# Antibody Fv design against an Actinomycetaceae toxin

The target was a toxin from Actinomycetaceae, possibly a single domain of it: MAELYIFRSALKHGCSEEDIEKAFFGAVCEIVEQPDPRKVIRLGFDTVGRLLEVGAIVEEDIRVFHAMKARTRYVEEAERRK

The starting heavy and light chains, each numbered sequentially: VH: EVQLVESGGGLVQPKGSLKLSCATSGFTFSDQFMHWVRQAPGKDLEWVARIYPKSNNYATYYAASVKDRITISRDDSQSMLYLEMNSLRSEDTAMYYCVRDDLLRPSPSYFFWGQGTTLTVSS VL: EIQMTQTTSSLSASLGDRVTISCRASQDIYNYLNWYQQQPDGAVKLLIYYTSNLQSGVPSRFSGSGSGTDYSLTITNLEQEDIATYFCQQGLVSRLTFGGGTKLEIK

Structure prediction before any mutation:
Amino acid sequence: MAELYIFRSALKHGCSEEDIEKAFFGAVCEIVEQPDPRKVIRLGFDTVGRLLEVGAIVEEDIRVFHAMKARTRYVEEAERRK
Amino acid sequence: EVQLVESGGGLVQPKGSLKLSCATSGFTFSDQFMHWVRQAPGKDLEWVARIYPKSNNYATYYAASVKDRITISRDDSQSMLYLEMNSLRSEDTAMYYCVRDDLLRPSPSYFFWGQGTTLTVSS
Amino acid sequence: EIQMTQTTSSLSASLGDRVTISCRASQDIYNYLNWYQQQPDGAVKLLIYYTSNLQSGVPSRFSGSGSGTDYSLTITNLEQEDIATYFCQQGLVSRLTFGGGTKLEIK
Repeated sequence: MAELYIFRSALKHGCSEEDIEKAFFGAVCEIVEQPDPRKVIRLGFDTVGRLLEVGAIVEEDIRVFHAMKARTRYVEEAERRK
Repeated sequence: EVQLVESGGGLVQPKGSLKLSCATSGFTFSDQFMHWVRQAPGKDLEWVARIYPKSNNYATYYAASVKDRITISRDDSQSMLYLEMNSLRSEDTAMYYCVRDDLLRPSPSYFFWGQGTTLTVSS
Repeated sequence: EIQMTQTTSSLSASLGDRVTISCRASQDIYNYLNWYQQQPDGAVKLLIYYTSNLQSGVPSRFSGSGSGTDYSLTITNLEQEDIATYFCQQGLVSRLTFGGGTKLEIK
């Protein structure tokens, strides 16, 4: 199982580590912003049902650099990619 | 106090082999991601390899320029990092640095460097 | 990989001057940008981590700024001991990449 490392910048918008882990591993949508290094935005629900956008670099580990309430831009992008 | 001390550099012939060592102290070595970084004379710094801690099964990664010719390894009981190099080429001539990647939660992306050891491959 | 570019390879300044060294990343690195001082003998010292945090023991005349792809190191009140090469490094991805360095000389 790939280990998840939450970078300091991912905490600045009030998302807890527990919420980030739940949203990332239970994501309902993933947008690949770049294949190398693999950079993804995942949309997933936190522990209280709030939809989060979680940005990460995915290598042998997962480096979460960003997390916040999902912005409309990413929700719309996810709908276009369905 | 955090210390990283590289050793084992020297003069070698092309196609020769050498093993570099890095003795560490002042931190819990077994928890740390470790890298080797090098700098050829007059050139940019170049990442060479990294090794993950035991929690990531000691996974290793290598720069394409050195893949299949080098092995990064560690001995957590002795707090030592190693770089074994084979089939040496003139372009491997460089100062080699041991680098601690302090990837703690929440990560500040904080790095400590050793003093370096010089490898010279004769031309 | 994330390419780091320092367009100025050499810089001359006078004691007491203010200098700014620039670094550009090939993509957003979310402020995971470090600055290092490299002495002529090759010794490397961390100055600034995460764009603007001053490492312990580093004089306050060093500062860092930037965001996105564009980052800067500023040195004020330049002193003789500041003769060195300065380079940036991204810390976002584990495949470390470095700027080409800016050599600072005192006139």

All structures and effects reported here were predicted by computation rather than measured.

Round 1. Heavy N56S, heavy L104G and light V93T: a better predicted binder. Heavy S56 hydrogen-bonded to target E3 where the asparagine had reached Y5, and heavy 104 made no steady contact before or after. Light T93, in CDR-L3, stayed against target P37 but left I57. The pose shifted, and the light E1 backbone gained a hydrogen bond to target D36. No single swap could be credited, and all three entered the baseline.

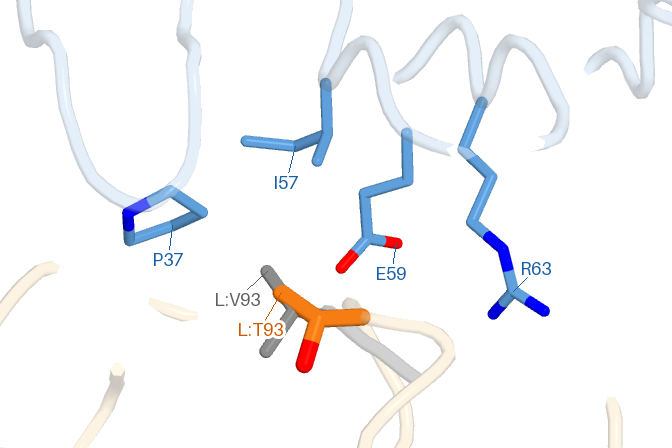
Light V93T near target P37, I57, E59 and R63, with the old side chain gray, the new one orange and target residues blue. Here and below, any dashes link polar atoms that lie close in one sampled model; the discussion ignores those that don't recur across predictions.

Round 2. With light Y30S, T93D and R95P in place, the Fv was predicted to bind far more loosely, and the baseline stood. No reliable pose emerged. Light Y30 had hydrogen-bonded to target K39 and lain against F65, a reach serine lacks. Light T93 had rested on target P37, while light R95 only grazed E59. An added acid near E59, or a proline constraining the loop, could also have hurt.

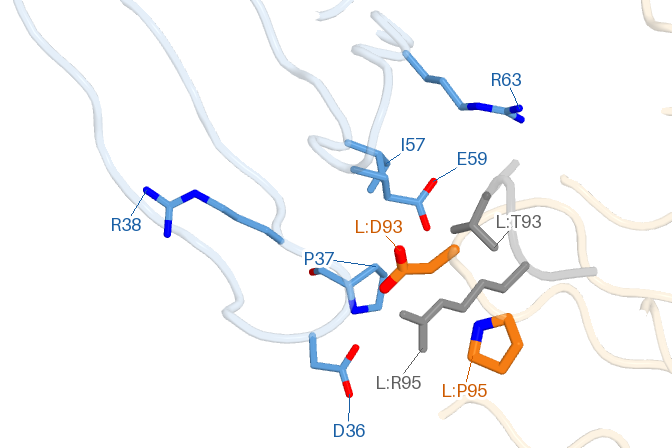
Light T93D and R95P, overlaid on the earlier pose, near target P37, I57, E59 and R63.

Round 3. Versus the baseline, the variant with heavy S56A, heavy R105D and light L92A was probably a much weaker binder, and it was dropped. Its placement was uncertain. Light L92 had covered the hydrophobic patch of target F7, I57 and F65, which alanine would leave underfilled. Heavy A56 lacked the hydroxyl that had bonded to target E3. Heavy R105 had no steady contact here, but aspartate reversed a charge that had paired with target E21 in the starting design.

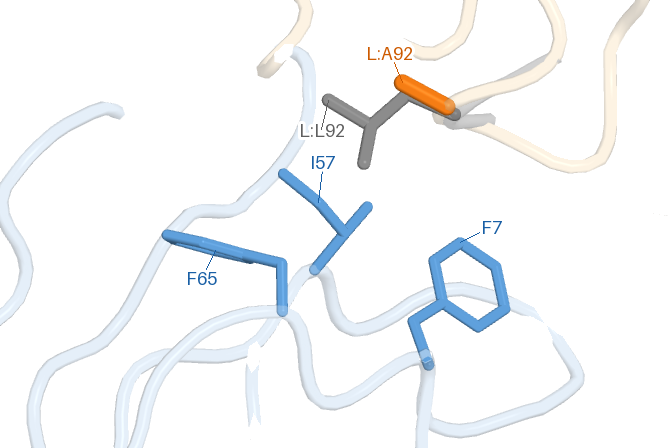
Light L92A, overlaid on the earlier pose, near target F7, I57 and F65.

Round 4. Heavy F33Y, light Y30S and light Y32E made predicted binding weaker and were not kept. Heavy Y33 still lay against target Y5. In CDR-L1, light S30 lost the bond to target K39 and only brushed S9 and F65. Light E32 retained F7 packing and a hydrogen bond to S9, but lost the tyrosine's bonds to the R8 and S9 backbone. New contacts from light Y50 to target S9 and light G91 to R63 apparently did not compensate.

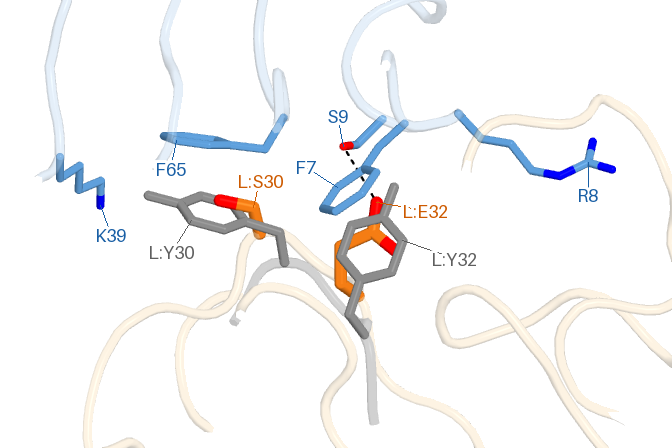
Light Y32E and Y30S near target F7, R8, S9, K39 and F65.

Round 5. Heavy S56T, L103I and R105S were expected to render the Fv far less potent at binding, so the baseline stayed. No dependable structure resulted. Heavy S56 had bonded to target E3 and heavy L103 had leaned on F7, while heavy R105 had no steady partner. Threonine and isoleucine branch close to the backbone and may have fitted poorly, though losing the arginine could also have mattered.

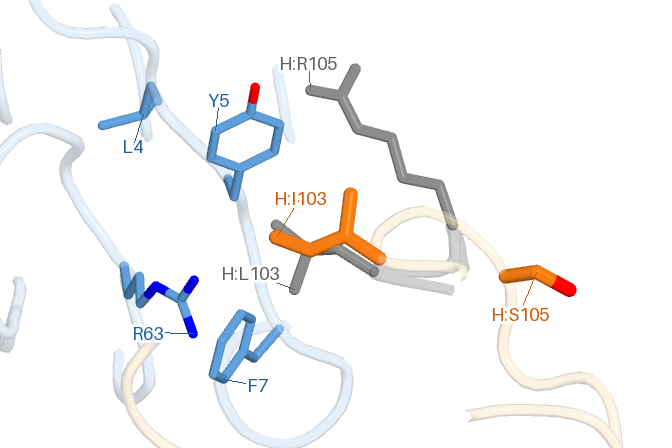
Heavy L103I and R105S, overlaid on the earlier pose, near target L4, Y5, F7 and R63.

Round 6. Heavy R105N, light T93V and light R95P: a far worse predicted binder, which was discarded. The Fv could not be placed with confidence. Of the replaced residues, only light T93 had a firm contact, with target P37. Removing both arginines may have mattered against this acidic surface, but the contacts alone did not explain the drop.

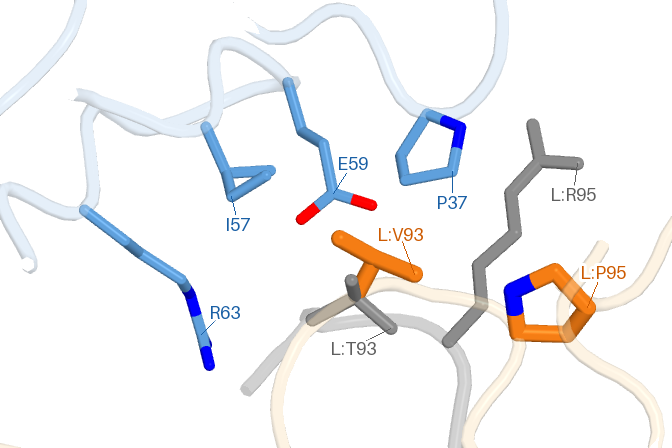
Light T93V and R95P, overlaid on the earlier pose, near target P37, I57, E59 and R63.

Round 7. Carrying heavy Y52V, light G91E and light S94T, the Fv bound far more loosely in the prediction and was set aside. The pose was unresolved. Valine could not supply heavy Y52's hydrogen bond to target D61. Light G91 had skimmed target F7 and R63, where glutamate may have been too large. Light S94 had held target E59 through its backbone and hydroxyl, both of which threonine also offers.

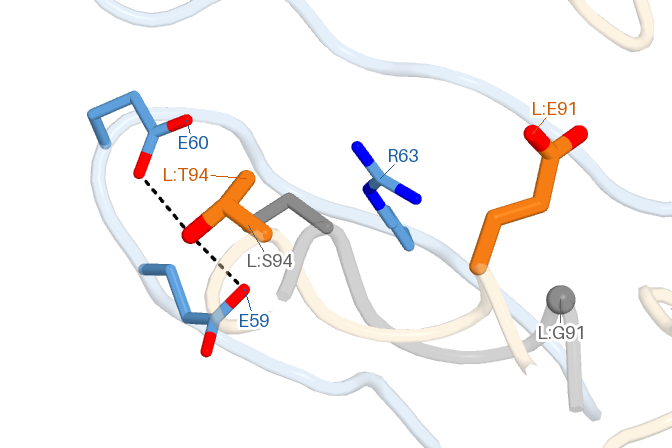
Light S94T and G91E near target E59, E60 and R63.

Round 8. Against the baseline, heavy F33Y with light Y30S and T93V probably gave a much weaker binder and went no further. There was no trustworthy pose to show their former contacts with target Y5, K39, F65 and P37. The first two swaps had allowed a pose in round 4, alongside light Y32E, so suspicion fell on valine at light 93.

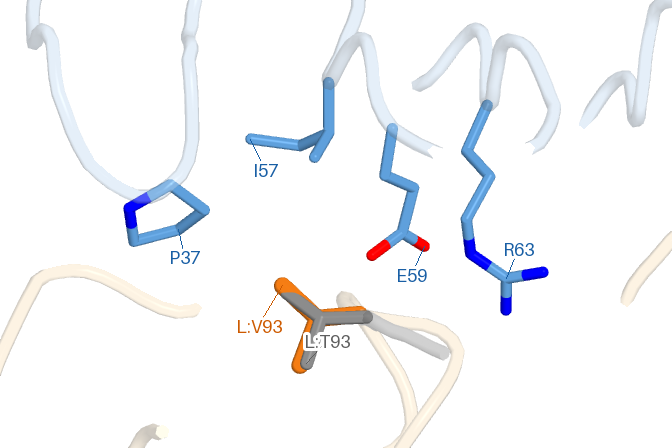
Light T93V near target P37, I57, E59 and R63.

Round 9. Light Y32Q and S52D made predicted binding stronger and joined the baseline. Light Q32 kept the packing on target F7 but gave up the contacts with R8 and S9. Light 52, in CDR-L2, had no steady contact in either form. Light Y50 now bonded to the target S9 backbone and heavy R105 to the L4 backbone, while heavy L103 left F7, light I2 left P37 and light E1 left D36. The smaller glutamine may have let the loops resettle, although the contacts did not clearly explain the gain.

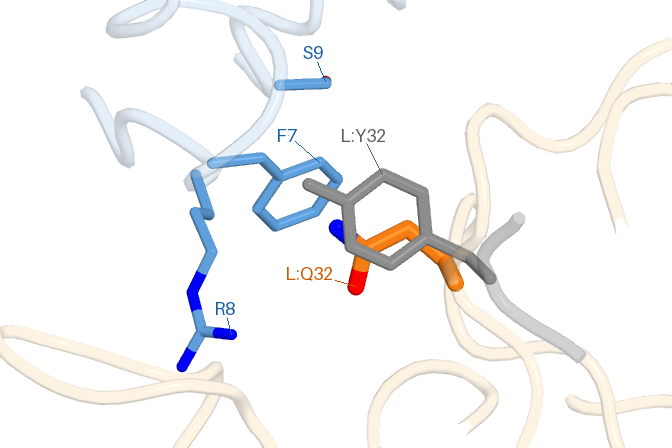
Light Y32Q near target F7, R8 and S9.

Round 10. Light Q32Y, D52S and T93V were predicted to leave the Fv far less potent at binding and were rejected. No convincing pose formed. Because the first two swaps undid round 9, this variant differed from the round 1 design only by light T93V, implicating valine in the lost pose. Valine had packed against target P37 and I57 in the starting design, so its cost seemed to depend on the other round 1 swaps.

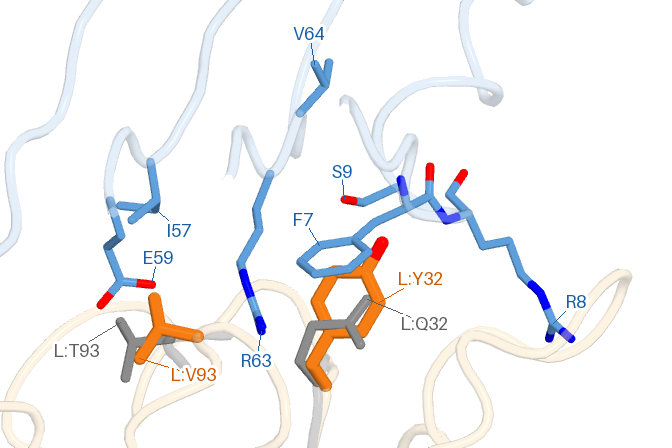
Light T93V and Q32Y, overlaid on the earlier pose, near target F7, S9, I57, E59 and R63.

Round 11. Heavy P53K, P106L and S107G: a better predicted binder, and the new baseline. None of the old residues had a steady contact, nor did heavy K53. In CDR-H3, heavy L106 now packed against target I6 and E17, and heavy G107 brushed I6 and F7. Heavy R105 left target Y5 and formed a backbone-to-backbone hydrogen bond with I6, heavy S55 reached E3, and light I2 returned to P37. Trading proline and serine for leucine and glycine plausibly freed the loop to lie along the target strand.

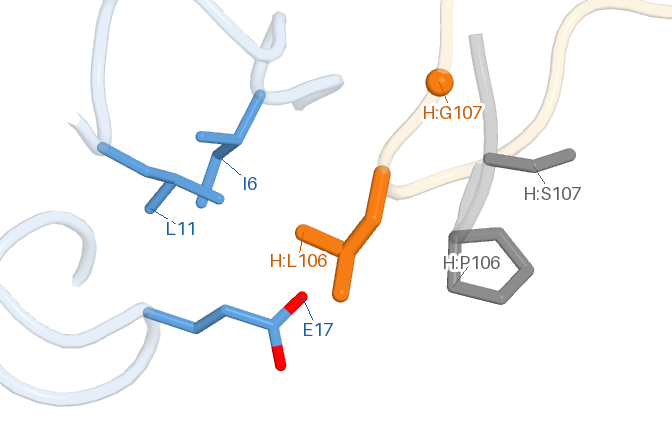
Heavy P106L and S107G near target I6, L11 and E17.

Round 12. With light G91M, L92W and S94R, modelled binding was far looser, and the baseline held. The complex had no well-defined pose. Light G91 had bonded through its backbone to target R63, light L92 had covered F7, I57 and F65, and light S94 had bonded to E59 and E60. Enlarging all three probably crowded CDR-L3, despite arginine's suitable charge.

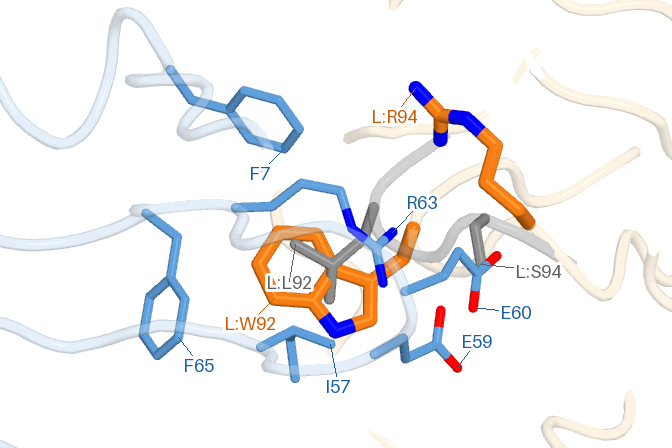
Light L92W and S94R near target F7, I57, E59, E60, R63 and F65.

Round 13. Compared with the baseline, the variant with heavy G104Y, heavy G107M and light S94T was probably a much weaker binder and was abandoned. Light T94 preserved the bonds to target E59 and E60. The heavy glycines had grazed target Y5, I6 and F7, whereas their replacements found no steady contact, and heavy Y52 lost its packing on D61. This suggested that CDR-H3 benefited from glycine's small size or flexibility.

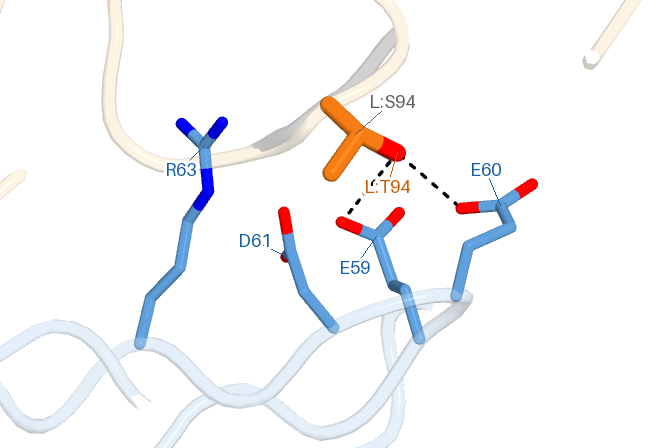
Light S94T near target E59, E60, D61 and R63.

Round 14. Heavy Y52R, heavy L106Y and light L92Y made computed binding far weaker and were not carried forward. Heavy R52 exchanged packing on target E60 and D61, and a bond to D61, for a salt bridge to E3 and a bond to the E60 backbone. Heavy Y106 kept target E17 but lost I6. Light Y92 still covered target F7, I57 and F65, though light I2 left P37. The rings may have fitted less well than the leucines.

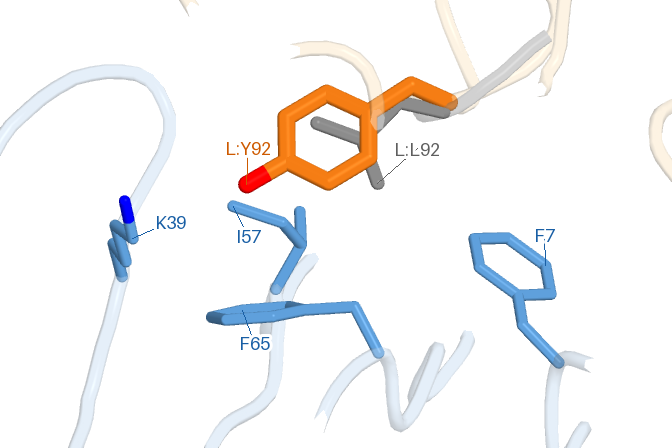
Light L92Y near target F7, K39, I57 and F65.

Round 15. Heavy R50Y, light Q27H and light Q32Y were expected to leave the Fv about equally potent at binding, and the baseline was retained. At heavy 50, a hydrogen bond replaced the salt bridge to target E60. Light H27 traded bonds to target Q34 and K39 for packing on Q34 and P37 and a bond to the D36 backbone. Light Y32 regained target S9 as light Y50 lost it, and heavy L106 left E17. Gains and losses seemed to cancel.

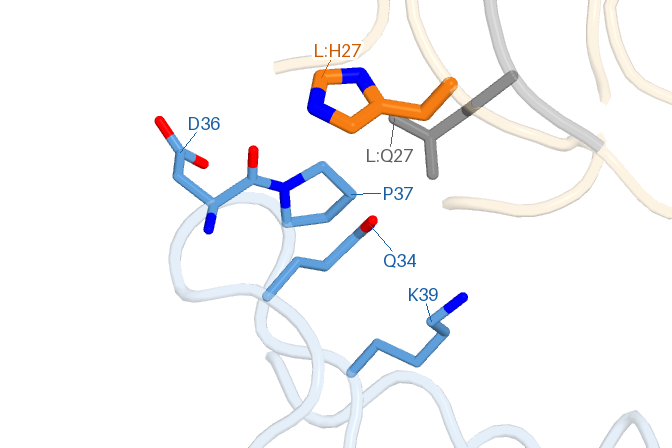
Light Q27H near target Q34, D36, P37 and K39.

Round 16. Heavy Y52R, light T93A and light S94N: little change in predicted binding, and none in the baseline. Heavy R52 formed salt bridges with target E3 and D61, so it was unlikely to explain round 14 alone. Light A93 still touched target P37, and the backbone bond to R63 passed to light L92, suggesting threonine's hydroxyl was dispensable. Light N94 kept target E59 and added bonds to D61 and R63. Meanwhile heavy F33 lost target Y5 and heavy S55 lost E3.

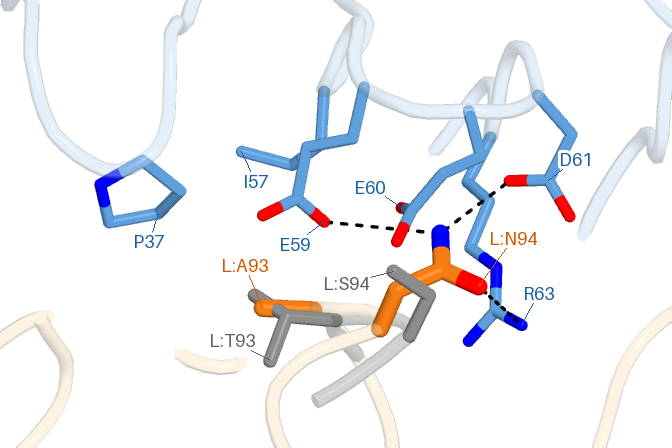
Light S94N and T93A near target P37, I57, E59, E60, D61 and R63.

Round 17. With heavy F33E and light G91N, the Fv was predicted to bind about as before, and neither swap was adopted. Heavy E33 hydrogen-bonded to target Y5 instead of packing against it, but sat near the like charge of D61. Light N91 kept the backbone bond to target R63 and added one from its side chain, showing that a small polar residue could fit there.

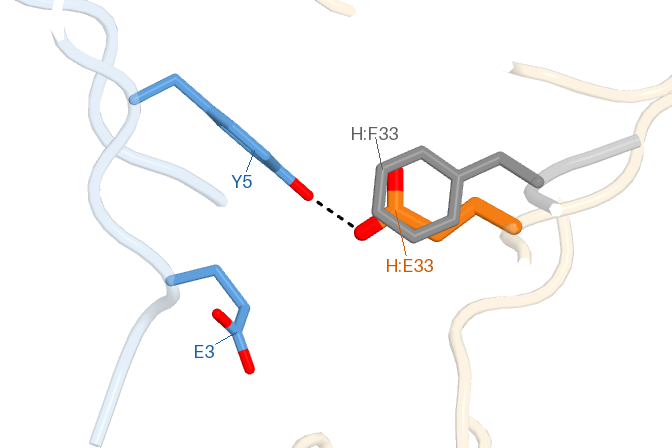
Heavy F33E near target E3 and Y5.

The best design came from round 11 and carried heavy P53K, N56S, L104G, P106L and S107G with light Y32Q, S52D and V93T. It was predicted to bind far better than the start, with moderate confidence in its interface.

Its sequence was: VH: EVQLVESGGGLVQPKGSLKLSCATSGFTFSDQFMHWVRQAPGKDLEWVARIYKKSSNYATYYAASVKDRITISRDDSQSMLYLEMNSLRSEDTAMYYCVRDDLGRLGPSYFFWGQGTTLTVSS VL: EIQMTQTTSSLSASLGDRVTISCRASQDIYNQLNWYQQQPDGAVKLLIYYTDNLQSGVPSRFSGSGSGTDYSLTITNLEQEDIATYFCQQGLTSRLTFGGGTKLEIK

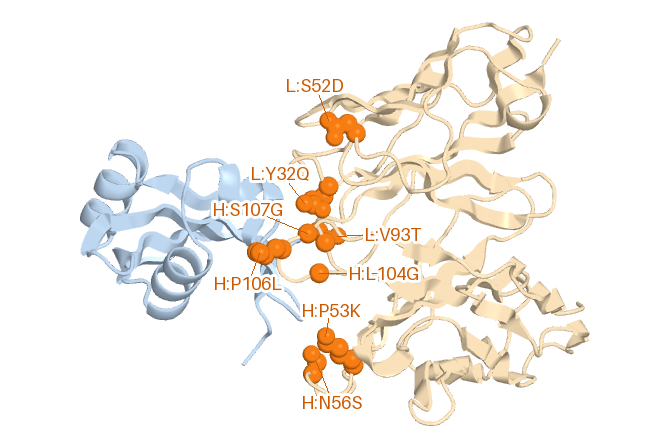
The final complex, with the target pale blue, the binder pale orange and side chains that differ from the start as orange spheres.

The predictions favored leucine at light 92 over target F7, I57 and F65, with light Y30 spanning F65 and K39. Along target Y5, I6 and F7, they favored leucines at heavy 103 and 106 and glycines at 104 and 107. Heavy R105 paired its backbone with I6 in the final model and its charge with E17 and E21. The acidic E3 and E59 to D61 loops suited hydrogen-bond donors or positive charges at heavy 50, 52, 55 and 56 and light 94 and 95. Light 93 did well with threonine against target P37 and tolerated alanine.

Most swaps were tested in groups, so individual preferences remained inferences. With that caveat, the predictions argued against restoring valine at light 93, shrinking light Y30, replacing heavy R105 or either leucine at light 92 and heavy 106, and adding bulk to the CDR-H3 glycines or throughout CDR-L3.